A leucine set among acidic residues marks the site considered here, on a helix of a bacterial GIY-YIG nuclease family protein. More leucines continue along the same face, forming a hydrophobic strip bordered by glutamates and aspartates. The binder is a helical miniprotein of 90 residues. All structures are computed, and the effect of each edit is deduced from how a model rates the predicted interface, with nothing measured.

Target sequence: MTTEKRKQLKDAYRDRHPEMGVLFFRCTPTSETFLMSATDIPAKFNHLRFQLADGLCPNKRLQELWKEYGEAAFETGTVKTLKYDDPNADHTEDLELLLELCLLDDPSSQRLWK

Starting binder sequence: QSLAERVRNGEAELSEELIVEFYREARRQFRDLSPSSQRRAFLTYIREVFGFEDDEDIVFNFYRQFYKAQKSDGGGLPEAARRVLAYLRQ

The two are predicted to dock like this:
Amino acid sequence: MTTEKRKQLKDAYRDRHPEMGVLFFRCTPTSETFLMSATDIPAKFNHLRFQLADGLCPNKRLQELWKEYGEAAFETGTVKTLKYDDPNADHTEDLELLLELCLLDDPSSQRLWK
Amino acid sequence: QSLAERVRNGEAELSEELIVEFYREARRQFRDLSPSSQRRAFLTYIREVFGFEDDEDIVFNFYRQFYKAQKSDGGGLPEAARRVLAYLRQ
């Protein structure tokens, strides 16, 4: 791989716009819904699923439900996206405000990460 | 018919003064709550009073501007109102 091609790949990765916002895990049998914000929703789902599979998810209730009912009993997805221009800017405050909005909209939901 | 629907239909106009009065009314109603409780009460307020239940982008932008005005100890209300109005006119 040439030096110019490596630079092109680094620039493309830096400029990528992953879906940003609030994700959910919903245990269908119990109707328990867990929300969290993420700057890269697909990547966060991958990370959480690895943790759940290994029994290492920091959310003990979510881990218990995952062990009891299995992955197939869960609905997962995006609750709300955050529109952004610069993926490298600090979106922490806006993501926290968006998460608070989503929690208000669903009183049965809880924070995945405290 | 919500206020948002009337504005979209051209049947009503939002003004800077009206937005400031809504913010001031909300702050008066919620002034004894903690800052986080005030933000949650304001979300309920803008949905029920303004009628923006079906436009979550407008709701989020009102919420964000209220949060910023609250951090500036209330001195930023006119600027927050101008920013909300500019957003609505995009």

In the starting complex, the binder presents its third and fourth helices to the target. Binder Phe60 packs against target Leu82, Leu97, Leu98 and Leu101, while Leu43, Arg40, Tyr63 and Tyr67 cover more of the strip. Around them, binder Arg39, Arg47, Arg64 and Lys71 form salt bridges with target Glu100, Asp105, Asp94 and Glu93, respectively. Every edit is made in the binder and compared with the current lead, the best design up to that point, which is initially the starting design.

In round 1, for Arg39Tyr, the model expects binding to fall. Arg39, on the third helix, pairs with target Glu100 in the current lead. Tyrosine can donate a hydrogen bond but has no positive charge, so it is probably a poor substitute on this acidic border. The variant has no reliable pose from which to read new contacts, and it is set aside.

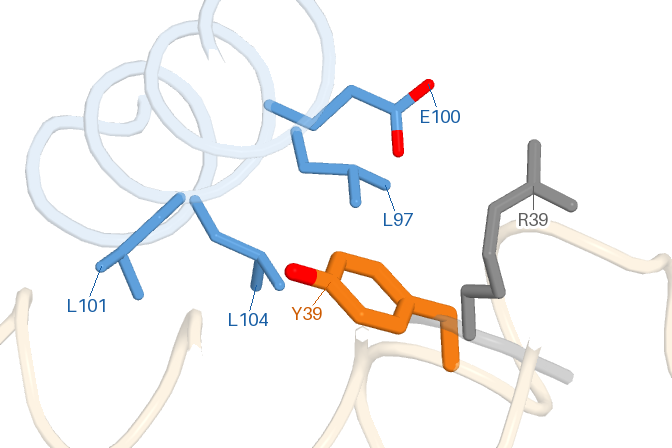
Arg39Tyr, laid onto the earlier pose, near target Leu97, Glu100, Leu101 and Leu104, with the old side chain gray, the new one orange and target residues blue. Dashes in these pictures mark polar contacts in a single prediction; a bond that most other predictions lack is treated as absent in the text.

With Leu43Gln/Lys71Ala in round 2, predicted binding comes out weaker than for the current lead. Leu43, on the third helix, rests against target Leu101 and Leu104, and Lys71, on the fourth, pairs with target Glu93. One edit brings a polar amide to the leucine strip and the other removes a charge partner. Either could be costly, but they are made together and the complex cannot be placed with confidence, so neither can be singled out.

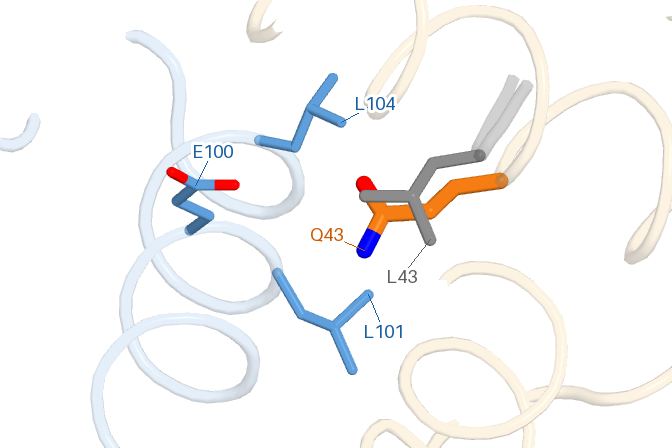
Leu43Gln, superposed on the earlier pose, with target Glu100, Leu101 and Leu104.

Following Leu43Phe in round 3, the binder is predicted to hold the target about as tightly as the current lead does. Phenylalanine preserves the hydrophobic character that suits target Leu101 and Leu104, which may explain why it is tolerated. The pose is uncertain, however, so there is no good evidence that the larger ring fits in the same place. Leu43 stays.

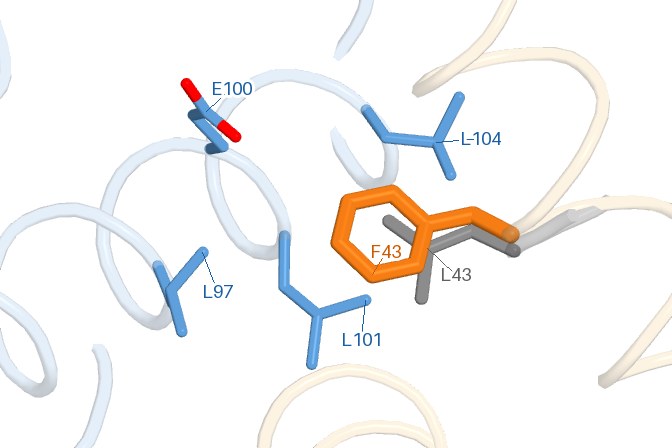
Leu43Phe beside target Leu97, Glu100, Leu101 and Leu104.

In round 4, predicted affinity after Arg64Leu is essentially unchanged. On the fourth helix, Arg64 forms a salt bridge with target Asp94, whereas the leucine packs against target Leu97 and Leu98. The binder shifts, and its Lys68 takes over the pairing with Asp94. Binder Arg39 moves from target Glu100 to Asp105, which Arg47 releases, while Phe60 gains contact with target Lys80 and Leu43 loses Leu101. The gains and losses appear to cancel, and the edit is not adopted.

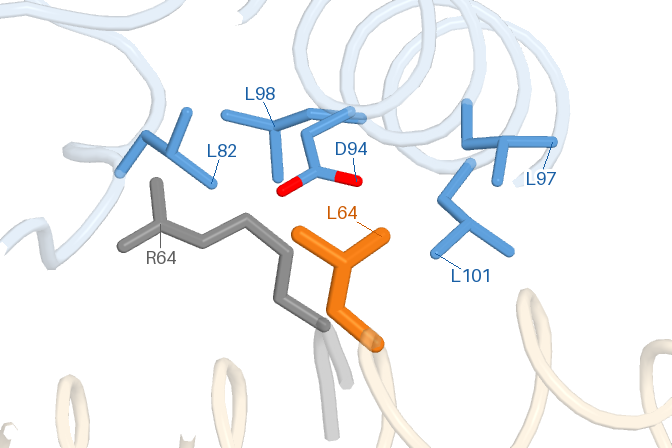
Arg64Leu, with the old binder laid onto the new pose, near target Leu82, Asp94, Leu97, Leu98 and Leu101.

For Arg47Gln in round 5, the model expects a drop in binding. Arg47 reaches from the third helix to target Asp105, at one end of the strip. Glutamine is polar but shorter and neutral, so it cannot reproduce that salt bridge. The lost charge pair is a plausible cause, although the variant's position on the target is unresolved.

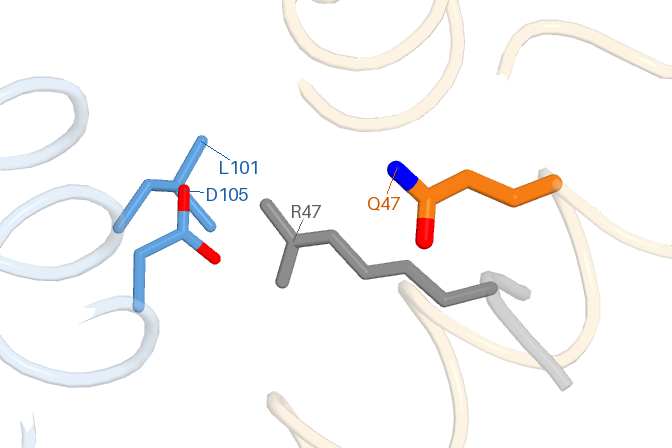
Arg47Gln next to target Leu101 and Asp105.

With Arg64Gln in round 6, modelled binding comes out below that of the current lead, and no dependable pose emerges. Like the leucine tried here earlier, glutamine gives up the charge that pairs with target Asp94, but it offers less hydrophobic surface to Leu97 and Leu98 in return. Together, the variants suggest that this position can work through either charge or nonpolar packing, and that a neutral amide does neither well.

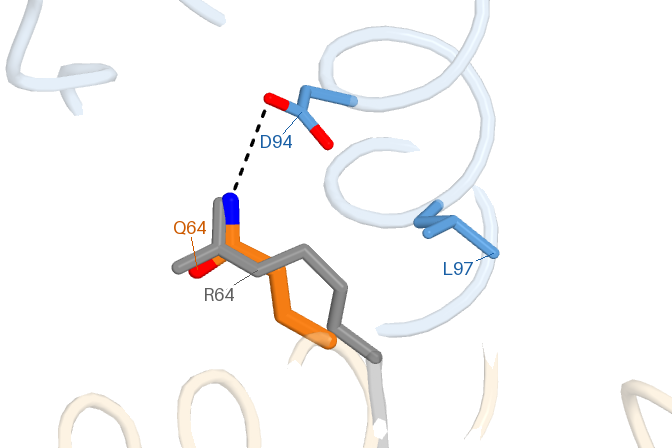
Arg64Gln alongside target Asp94 and Leu97.

Following Phe60Tyr in round 7, the binder is expected to grip the target less tightly. Phe60 projects from the fourth helix into the cluster of target Leu82, Leu97, Leu98 and Leu101. Tyrosine adds only a hydroxyl, but burying that group among leucines would cost it its hydrogen bonds to water and could crowd the ring. This remains an inference, as the model does not settle on a pose.

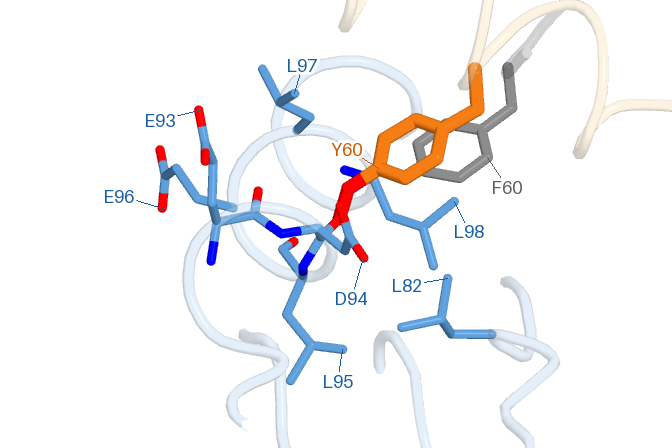
Phe60Tyr with target Leu82 and the stretch from Glu93 to Leu98.

In round 8, predicted affinity after Asp57Pro is reduced. Asp57, early in the fourth helix, only grazes target Lys80, and so slight a contact does not readily explain the result. Proline removes a negative charge near that lysine and also constrains the backbone, perhaps disturbing the helix that carries Phe60. No trustworthy pose is available to distinguish these possibilities.

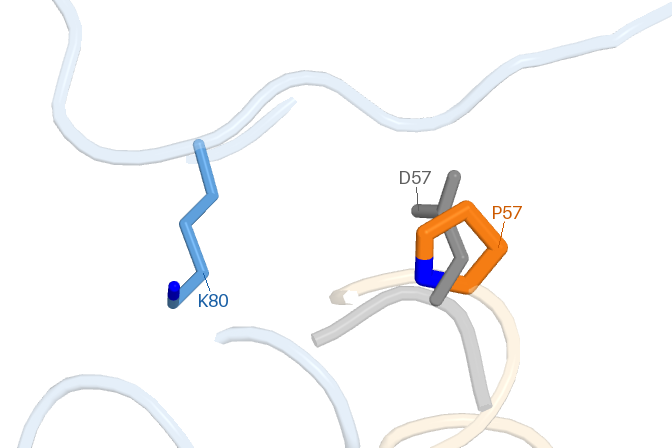
Asp57Pro near target Lys80.

For Arg47His/Asp57Ser in round 9, the model expects binding to weaken. Histidine is shorter than arginine and mostly uncharged at neutral pH, making it an unlikely partner for target Asp105, while serine removes the acid near target Lys80. The outcome agrees with the earlier edits at both positions, but it cannot be divided between them, and the docking is again uncertain. The starting design remains the current lead.

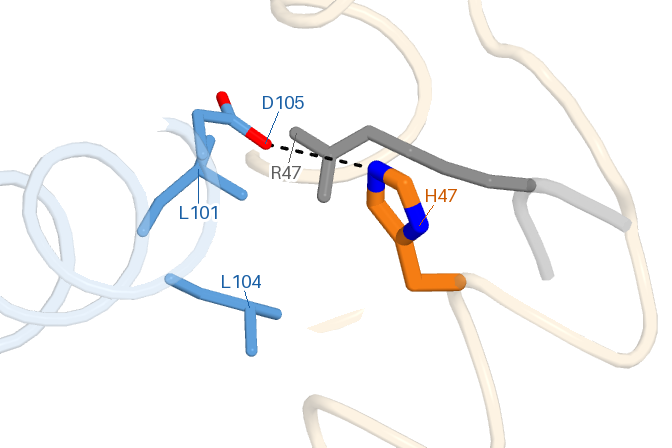
Arg47His facing target Leu101, Leu104 and Asp105.

With Asp32Ser in round 10, predicted binding comes out stronger than for the current lead. The residue lies in a binder loop and has no consistent contact with the target as either aspartate or serine, so the contacts do not explain the gain. Removing a negative charge might help in approaching an acidic surface, but that is conjecture. The edit is carried forward into a new current lead.

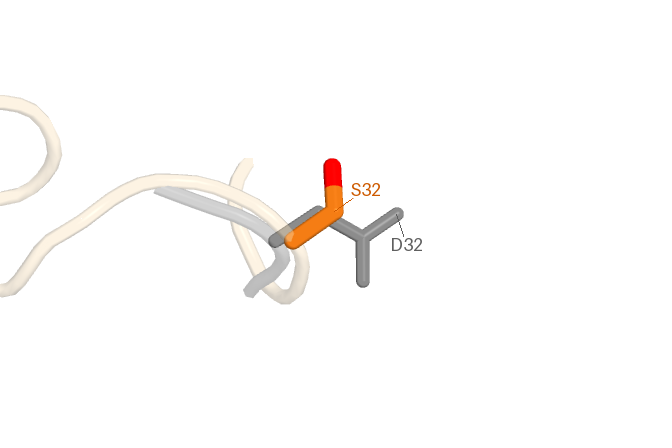
Asp32Ser, with the old binder laid onto the new pose and no target residue near enough to draw.

Following Thr44Val/Tyr63Gly in round 11, the binder is predicted to bind much more tightly. On the third helix, Thr44 makes no lasting contact, whereas valine, similar in shape but nonpolar, packs against target Leu104. On the fourth, Tyr63 in the current lead hydrogen bonds to target Glu100 and lies against Leu104, whereas glycine merely brushes Leu97. Binder Arg39 trades its salt bridge with Glu100 for one with target Glu96 and packs against Glu96 and Leu97. Binder Leu43 loses contact with Leu104, and Asp57 loses a salt bridge with target Lys83.

The valine may improve the hydrophobic match, and removing the bulky tyrosine may let its neighbors settle differently on the strip. Neither edit is tested alone, so the credit belongs to the pair, and both join Asp32Ser in the current lead.

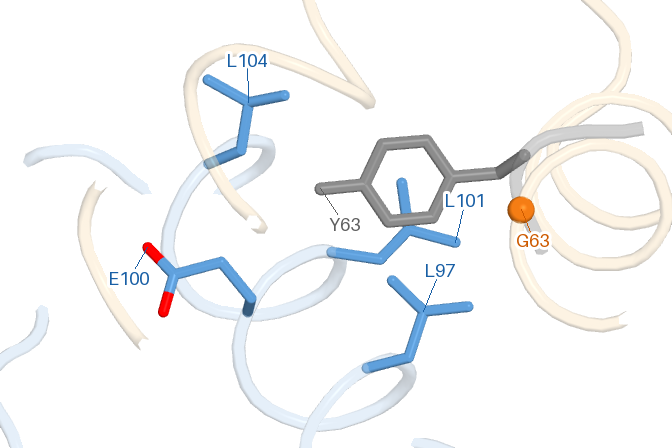
Tyr63Gly opposite target Leu97, Glu100, Leu101 and Leu104.

In round 12, predicted affinity after Tyr67Arg is sharply reduced. Tyr67, on the fourth helix, packs against target Leu97. The arginine instead lies along target Glu93 and hydrogen bonds to its backbone, without forming a salt bridge. Binder Leu43 and Phe60 pick up contacts with target Leu104 and Leu101, respectively, but Arg39 loses packing against Glu96 and Glu100, and Arg40 against Glu100. Despite the acids nearby, covering Leu97 with a ring seems more valuable here than adding a positive charge.

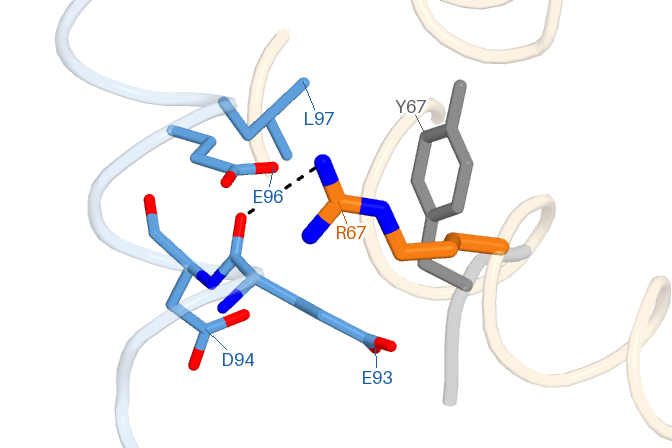
Tyr67Arg with target Glu93, Asp94, Glu96 and Leu97.

For Phe60Leu in round 13, the model expects binding to fall steeply. In the current lead, the phenyl ring spans target Leu82, Asp94, Leu97 and Leu98, of which the leucine retains only Leu97. Binder Glu56 and Arg64 gain packing against target Lys80 and Asp94, but the salt bridges from Asp57 to Lys80 and from Lys71 to Glu93 disappear. Hydrophobicity alone is apparently insufficient. Taken with the tyrosine result, this points to a need for a broad and fully nonpolar side chain.

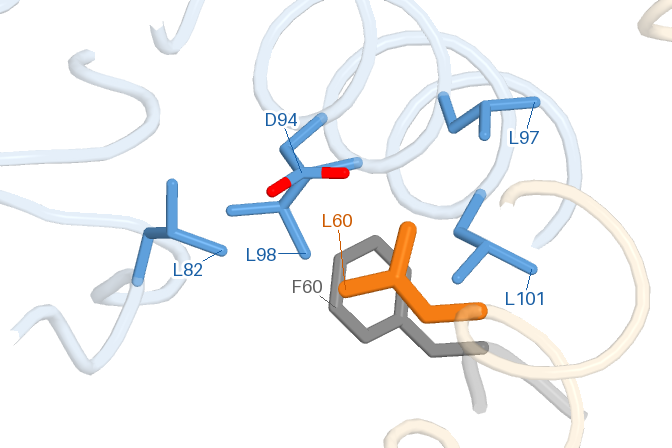
Phe60Leu among target Leu82, Asp94, Leu97, Leu98 and Leu101.

With Leu88Ile in round 14, computed binding comes out about equal to that of the current lead. The position is on the fifth helix, and neither isomer maintains contact with the target. Elsewhere, binder Arg40 gains a salt bridge with target Glu100 and Arg64 packs against Asp94, without evident benefit. A neutral result is unsurprising for a conservative edit outside the interface, and Leu88 is retained.

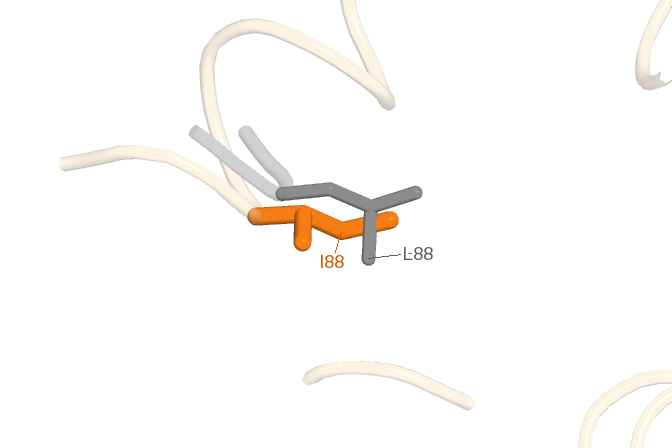
Leu88Ile, with no target residue close enough to be shown.

Following Arg47Ala in round 15, the binder is expected to bind far less tightly. The salt bridge with target Asp105 is lost, and alanine makes no persistent contact in its place. The pairing of binder Asp57 with target Lys80 goes as well. Every variant that replaces Arg47 has fared worse, which suggests that its reach and positive charge help secure this end of the interface.

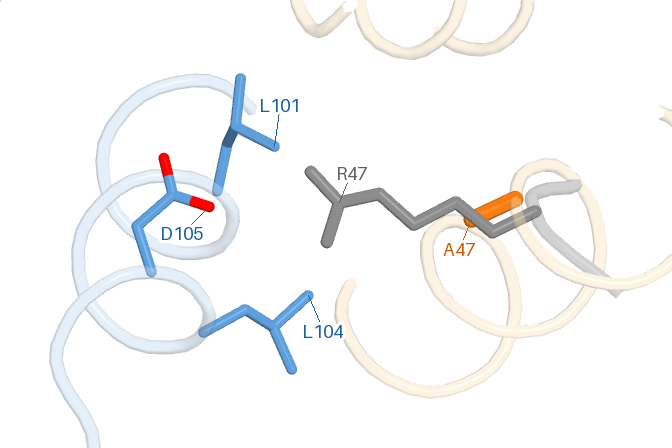
Arg47Ala across from target Leu101, Leu104 and Asp105.

In round 16, predicted affinity after Arg40Ala/Phe60Val is greatly reduced, and the model cannot confidently place the binder. Arg40, on the third helix, lies against target Glu100 and Leu104, which alanine is probably too short to cover. Valine is smaller still than the leucine already tried at position 60. That earlier result makes the loss of the ring a likely contributor, but the separate cost of removing Arg40 is unknown.

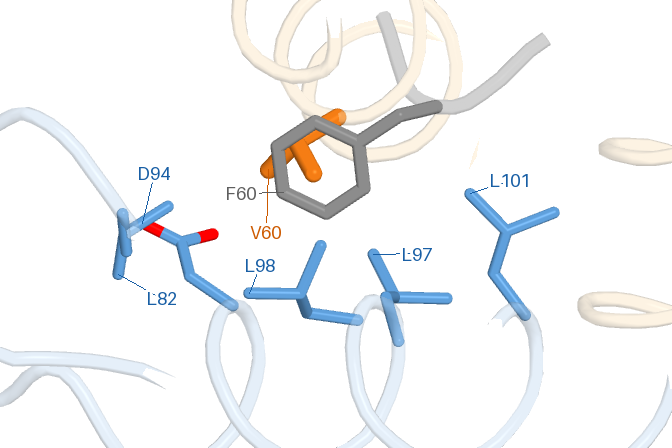
Phe60Val with target Leu82, Asp94, Leu97, Leu98 and Leu101.

For Tyr67Phe in round 17, the model expects binding to rise. Both rings pack against target Leu97, so the contacts alone do not account for the difference. The tyrosine hydroxyl has no hydrogen bond to the target in the current lead, and removing it may give a cleaner hydrophobic match. This reading also fits the poor showing of arginine at the same position. The edit is kept.

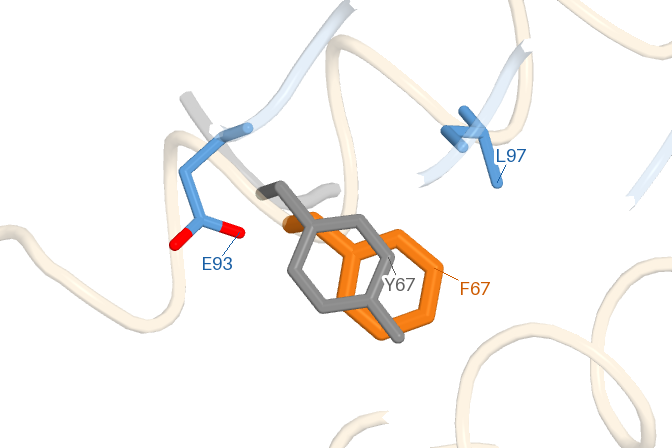
Tyr67Phe beside target Glu93 and Leu97.

The best design overall is therefore Asp32Ser/Thr44Val/Tyr63Gly/Tyr67Phe. It has a confidently modelled interface and is predicted to bind far better than the starting design.

Final binder sequence: QSLAERVRNGEAELSEELIVEFYREARRQFRSLSPSSQRRAFLVYIREVFGFEDDEDIVFNFGRQFFKAQKSDGGGLPEAARRVLAYLRQ

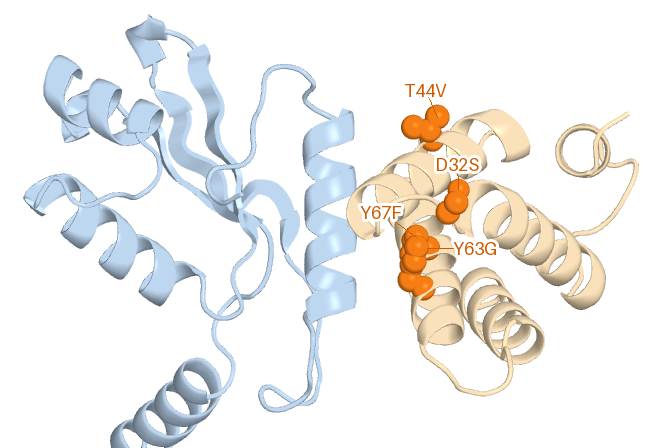
The whole final complex, with the target pale blue, the binder pale orange and the side chains that differ from the start shown as orange spheres.

For this target, the predictions favor nonpolar cover over the leucine strip, centered on Leu97. Binder position 60 is best served by phenylalanine, which spans target Leu82, Asp94, Leu97 and Leu98, and position 67 by another phenylalanine against Leu97. Leu43 covers target Leu97 and Leu101, with phenylalanine a doubtful equivalent. Val44 against target Leu104 is favored together with glycine at position 63, though their separate contributions are unknown.

Around this core, the predictions favor long, positively charged side chains facing the target's acids, most clearly Arg47 opposite Asp105. In the final model, binder Arg39 pairs with target Glu96, Arg40 with Glu100, Arg64 with Asp94 and Lys71 with Glu93, although position 64 also tolerates leucine with a shifted pose. Binder Glu56 and Asp57 meet target Lys80, and Ser36 hydrogen bonds to target Arg111. The choices to avoid, on these predictions, are a smaller or hydroxyl-bearing side chain at position 60, arginine at 67, neutral replacements at 47, tyrosine at 39, glutamine at 64 and proline at 57.